# Substitutions in a minibinder against a DUF1772 domain-containing protein

The target was a DUF1772 domain-containing protein from Pseudomonadota.

Target sequence: MVGVLVFAVAALWFGNSGERWFPLLDGANLLFHEFGHPFFGLFSAPLMVYGGTLAQLIFPVATAVSFYRTGAIASFAICVIWGLQNCFNIARYMADARVQLLPLVGGGEHDWTEILSRWGWLQADTRLAAWLTALGWLGIGYCCFWLIRRWRQERRQP

Starting minibinder: PYKILHRAQREYSGKIRKYLKDNPDLSPEELAKVRDALRDIADALYDDDLSDEEYYRKAEKAVKDLSKETAEGILEIAKEGRRLFLYYKALAQA

Predicted complex (target, then binder):
């Protein structure tokens, strides 16, 4: 339980301070992101631009479901927080849609410039990113509350 | 309508990235101010109702908080961005 809460604090800290980059974890998220482009592009060319973001969310969600089904509650909670930490990773990239200053791994087009242009919401890039950041805070906060409540209930039983 | 400006945006953003690569000594604080200025300029680039004078005034206002050297560099790129966006809009009419 303590290790999960430390991870949650780390996710909130790294995702919301400095460069908004969680060392190692966001490197792994980037690898999943870049893998998602060709994977979803095989099924639909229009989906390719969404594929990076989809893949970086699918891996934590699929892993969380797997741990939940086996009853590994601490591992499940870590994966849920990992999935929610991606809100900060995605928000950082989304907020860059108008300025395009972040380095583009793999070369080519900025995903969120294309996506938000398709939606007609390019000028809202930082506002949408702020909403996503808020959802990350709320999600991680709820997960921590759920864990603490569960832990207190377990300790109260004789 | 955003599709024709996609080429203009790519060229403009490329010039900005080159400028920042050529000026690596900018502090994190100054880079944050540059990002804010670039967002204001991007909004002006996409605004179809602005005259050149109105655009340049908005660009000058956007860089007001930057150092003199940085402001001059960004403004030069903003002027090129205006020309690029107008060029591609004209091509869309042809």

All structures and binding outcomes described here were computed, not measured.

## Alanine 42 to glutamine

The alanine 42 to glutamine variant was predicted to be strongly affinity-lowering. Ala42, in the binder's second helix, had rested against target Arg98. The variant had no reliable docked arrangement, perhaps because a longer side chain did not fit there. The starting design remained the current lead.

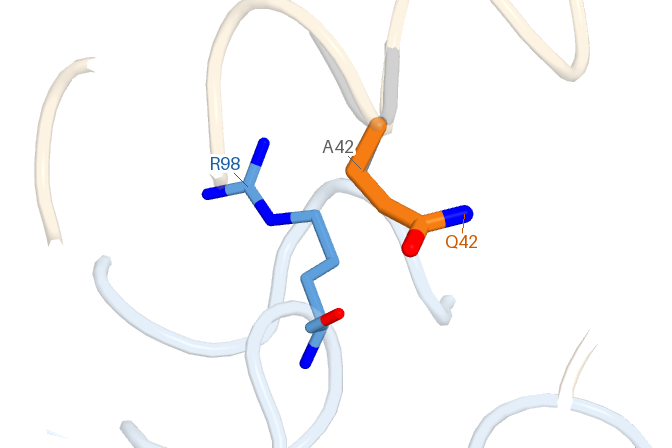
Alanine 42 to glutamine, overlaid on the earlier pose by target Arg98, with the old side chain gray, the new orange and target residues blue. These views use one predicted model apiece and draw its polar contacts as dashes; the discussion ignores those that don't recur across predictions.

## Arginine 10 to threonine, arginine 39 to glutamine, aspartate 43 to isoleucine

In this triple variant, predicted recognition of the target was much poorer. Binder Arg10 and Asp43 had formed salt bridges with target Glu109 and Arg98, respectively, while binder Arg39 had sat near the like charge of Arg98. No convincing complex emerged. Losing both bridges may have outweighed any relief from repulsion, though the effects could not be separated.

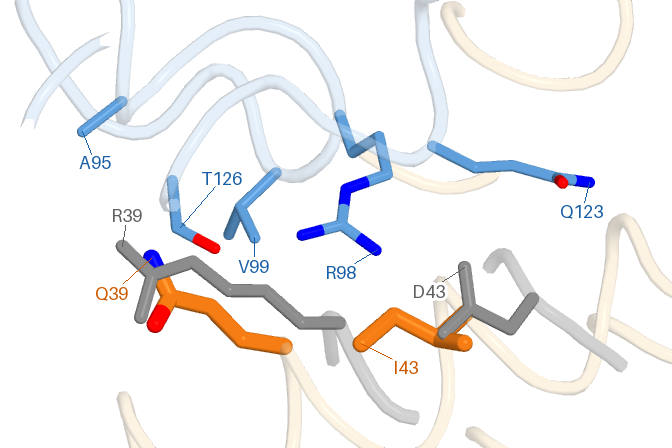
Arginine 39 to glutamine and aspartate 43 to isoleucine, near target Arg98, Gln123 and Thr126.

## Serine 13 to threonine

In silico, serine 13 to threonine sharply lowered affinity. Ser13, in the binder's first helix, had lain against Gln100 in a target loop. Threonine added only a methyl group, yet the binder could no longer be placed with confidence. The contacts did not explain why.

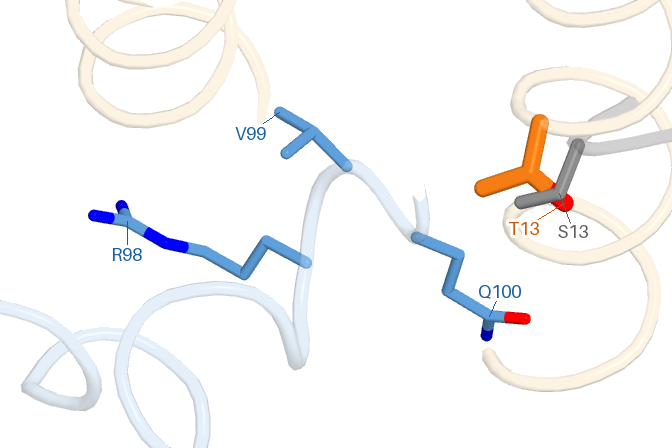
Serine 13 to threonine, beside target Val99 and Gln100.

## Tyrosine 46 to isoleucine

The tyrosine 46 to isoleucine variant was classed as affinity-lowering in the predictions. Tyr46, in the binder's second helix, had grazed target Leu122. The shorter isoleucine made no lasting contact, suggesting that the ring's reach mattered. Binder Arg39 gained packing against target Val99, but the starting design stayed ahead.

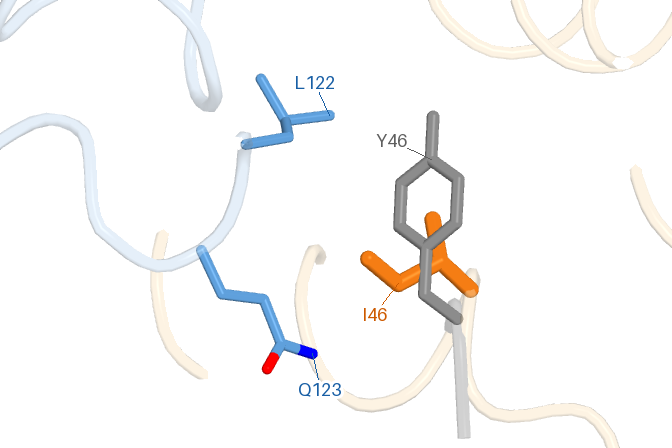
Tyrosine 46 to isoleucine, near target Leu122 and Gln123.

## Tyrosine 2 to histidine, serine 13 to valine, arginine 39 to glutamine

With these three substitutions, modelled recognition of the target was better, and the variant became the current lead. Binder Gln39 hydrogen-bonded to the backbone of target Ala95 and nestled against Val99 and Thr126, without arginine's like charge beside Arg98. Binder Val13 kept serine's contact with target Gln100, while His2 brushed target Gly120 instead of leaning on Ser117 as tyrosine had.

Elsewhere, binder Gln9 and Ile16 gained packing against target Arg98 and Val99, respectively, and binder Arg17 moved its hydrogen bond from the backbone of target Gln100 to its side chain. Gln39 offered the clearest chemical rationale, but it had also appeared in the earlier triple variant, and no substitution could be credited alone.

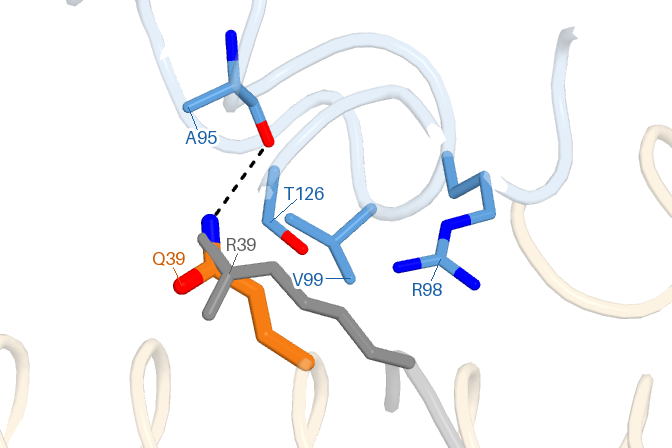
Arginine 39 to glutamine, among target Ala95, Arg98, Val99 and Thr126.

## Histidine 2 to valine, isoleucine 16 to alanine, tyrosine 46 to methionine

In silico, this combination greatly weakened binding and left no dependable pose. In the current lead, Ile16 covered target Val99, Tyr46 lay against target Arg98 and Gln123, and His2 skimmed target Gly120. Trimming a hydrophobic side chain and removing two rings plausibly cost too much packing.

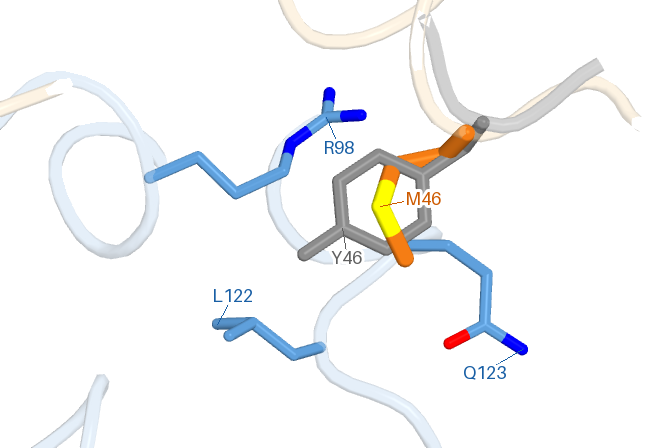
Tyrosine 46 to methionine, overlaid on the earlier pose near target Arg98, Leu122 and Gln123.

## Valine 13 to aspartate

The valine 13 to aspartate variant was predicted to be affinity-lowering and was dropped. Asp13 still touched target Gln100 and even hydrogen-bonded to it, while binder His6 and Leu38 gained contacts with target Ser117 and Leu101, respectively. Stripping water from a charged group may have cost more than these additions repaid.

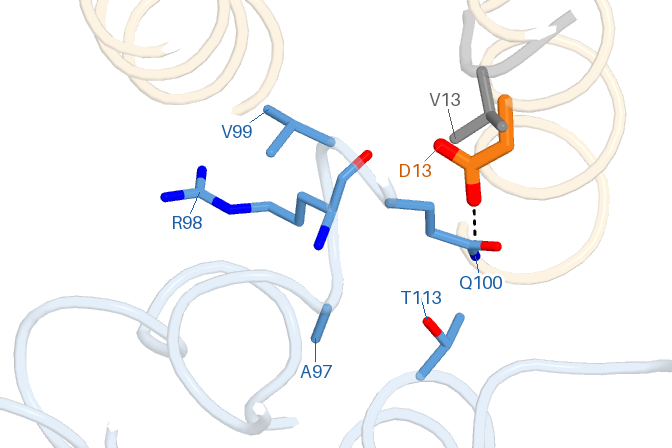
Valine 13 to aspartate, near target Arg98, Val99 and Gln100.

## Glutamine 39 to threonine

In the glutamine 39 to threonine variant, computed recognition of the target was poorer. Threonine lost the hydrogen bond to the backbone of target Ala95 and made only glancing contact with Arg98, Val99 and Thr126. Being neutral and polar was apparently not enough without glutamine's reach, so Gln39 stayed.

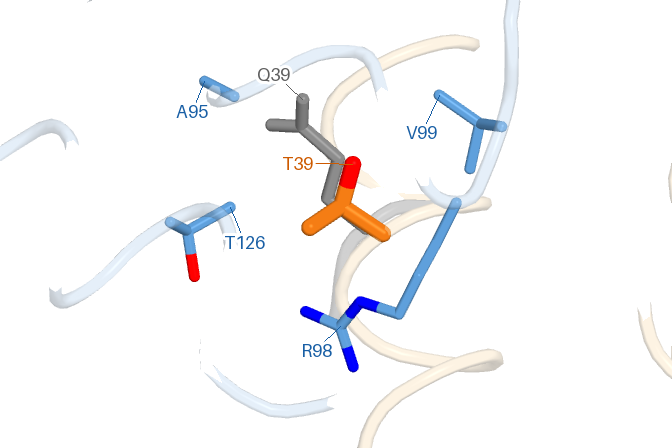
Glutamine 39 to threonine, among target Ala95, Arg98, Val99 and Thr126.

## Aspartate 43 to serine

In silico, aspartate 43 to serine lowered affinity substantially. Uncharged serine could not replace the salt bridge to target Arg98, and no credible complex was found. Made alone, this substitution pointed to the charge pair as an anchor, consistent with the earlier variant carrying isoleucine here.

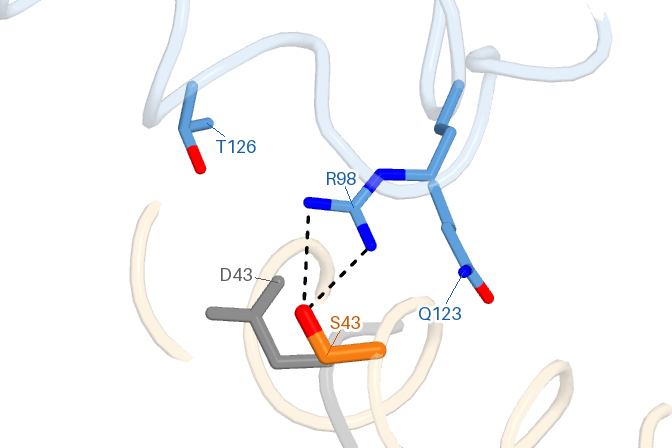
Aspartate 43 to serine, near target Arg98, Gln123 and Thr126.

## Alanine 42 to tyrosine

The alanine 42 to tyrosine variant was modelled as severely affinity-lowering. A large ring replaced the methyl group that met target Arg98, and the binder's placement became uncertain. Together with the glutamine result, this suggested little spare room at position 42.

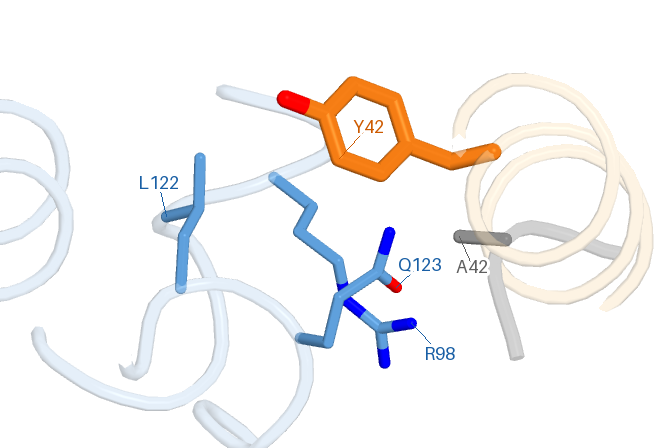
Alanine 42 to tyrosine, near target Arg98, Leu122 and Gln123.

## Glutamine 9 to asparagine

In the glutamine 9 to asparagine variant, predicted recognition of the target was better, making it the current lead. Asn9, in the first helix, preserved the hydrogen bond to the backbone of target Arg98 and the packing against Arg98 and Leu122. Binder Val13 also picked up target Val99. The shorter amide may have made the same bond while giving up less flexibility.

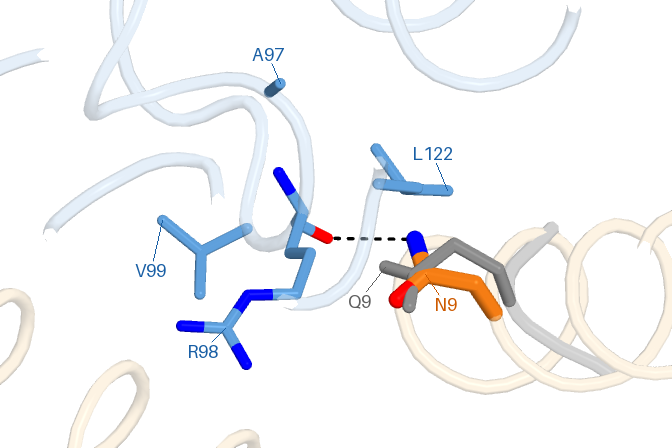
Glutamine 9 to asparagine, beside target Arg98, Val99 and Leu122.

## Isoleucine 16 to methionine, leucine 38 to tryptophan, tyrosine 46 to glutamine

In silico, these substitutions together caused a large drop in affinity, with no trustworthy pose. Binder Ile16 had rested on target Val99, Leu38 had lightly touched target Val99 and Leu101, and Tyr46 had met target Arg98 and Gln123. Methionine's flexibility, tryptophan's bulk or the lost ring at position 46 could each have contributed.

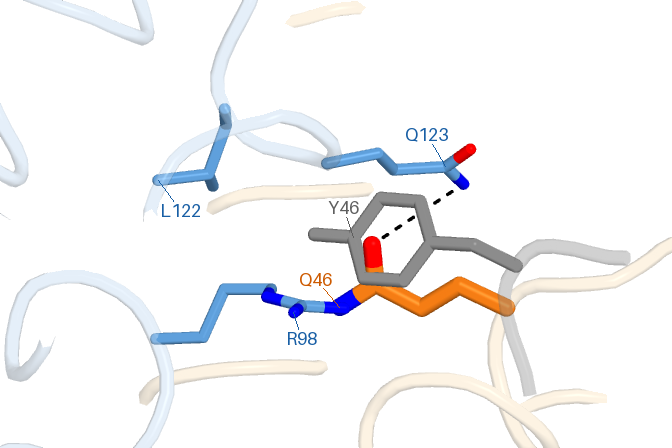
Tyrosine 46 to glutamine, near target Arg98, Leu122 and Gln123.

## Tyrosine 46 to phenylalanine

The tyrosine 46 to phenylalanine variant was predicted to be affinity-enhancing and became the current lead. Phe46 kept the contacts with target Arg98 and Gln123 and added Leu122, although binder Val13 lost its packing against target Val99. Removing the hydroxyl probably let the ring settle against the nonpolar leucine while retaining the flat face that isoleucine, methionine and glutamine lacked.

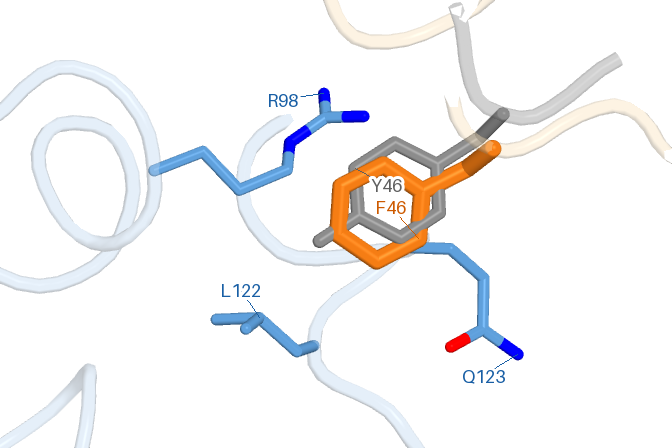
Tyrosine 46 to phenylalanine, against target Arg98, Leu122 and Gln123.

## Leucine 38 to valine

In the leucine 38 to valine variant, modelled recognition of the target was far poorer, so leucine was retained. Leu38, in the second helix, had only grazed target Val99, whereas valine packed against both Val99 and Leu101. Binder Val13 regained Val99, but Ile16 lost it, and binder Gln39 lost target Thr126. The local gain seemed to come at its neighbors' expense, and valine's weaker preference for helices may also have mattered.

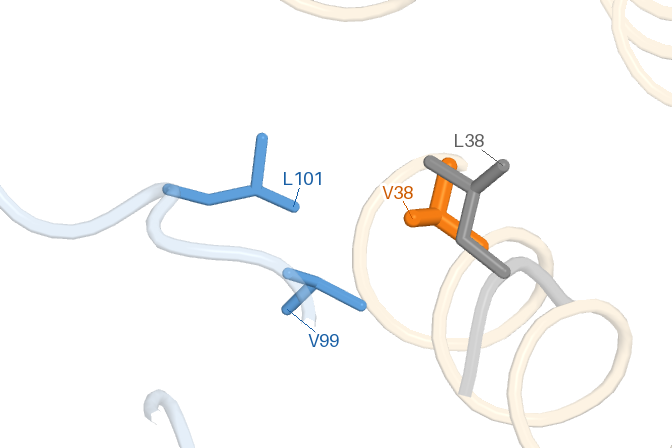
Leucine 38 to valine, beside target Val99 and Leu101.

## Histidine 2 to asparagine, arginine 35 to leucine, glutamine 39 to tyrosine

In silico, this trio markedly reduced affinity and gave no well-defined complex. Binder His2 had contacted target Gly120, and Arg35 had lain along target Leu101. Tyrosine at position 39 removed the amide that bonded to the backbone of target Ala95 and may have crowded Val99 and Thr126, though its share of the loss was unknown.

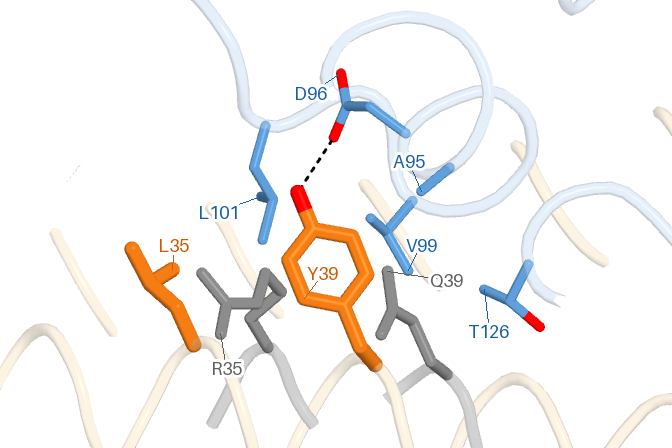
Glutamine 39 to tyrosine and arginine 35 to leucine, near target Ala95, Val99, Leu101 and Thr126.

## The final design and the target's preferences

The best design carried five substitutions: tyrosine 2 to histidine, glutamine 9 to asparagine, serine 13 to valine, arginine 39 to glutamine and tyrosine 46 to phenylalanine. It was predicted to bind far better than the starting design, with a confidently modelled interface.

Final minibinder: PHKILHRANREYVGKIRKYLKDNPDLSPEELAKVRDALQDIADALFDDDLSDEEYYRKAEKAVKDLSKETAEGILEIAKEGRRLFLYYKALAQA

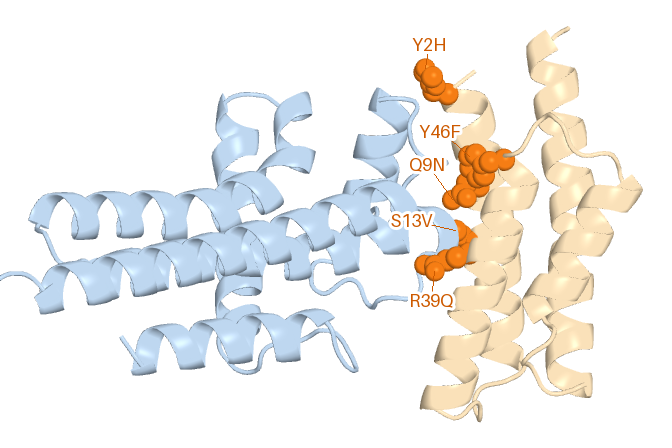
The whole final complex, with the target pale blue, the binder pale orange and side chains differing from the start as orange spheres.

The predictions favored a binder that surrounded target Arg98: aspartate at position 43 to pair with its charge, a small alanine at 42, a phenylalanine ring at 46 that also reached target Leu122, and a short amide at 9 to bond with the Arg98 backbone. At position 39, they favored neutral glutamine, long enough to reach the backbone of target Ala95.

Along target Val99 to Leu101, the preferred design used Val13 and Ile16 for packing and Arg17 for a hydrogen bond to Gln100, and it kept Leu38. Evidence for Ile16, Arg35 and the peripheral His2 came only from combined substitutions, and Arg17 was never varied.

The predictions disfavored bulk at binder position 42, loss of the charge at 43 or the ring at 46, shorter branched residues at 38 and 39, and threonine or aspartate at 13. An extra contact was not enough in itself, particularly when neighboring residues lost theirs.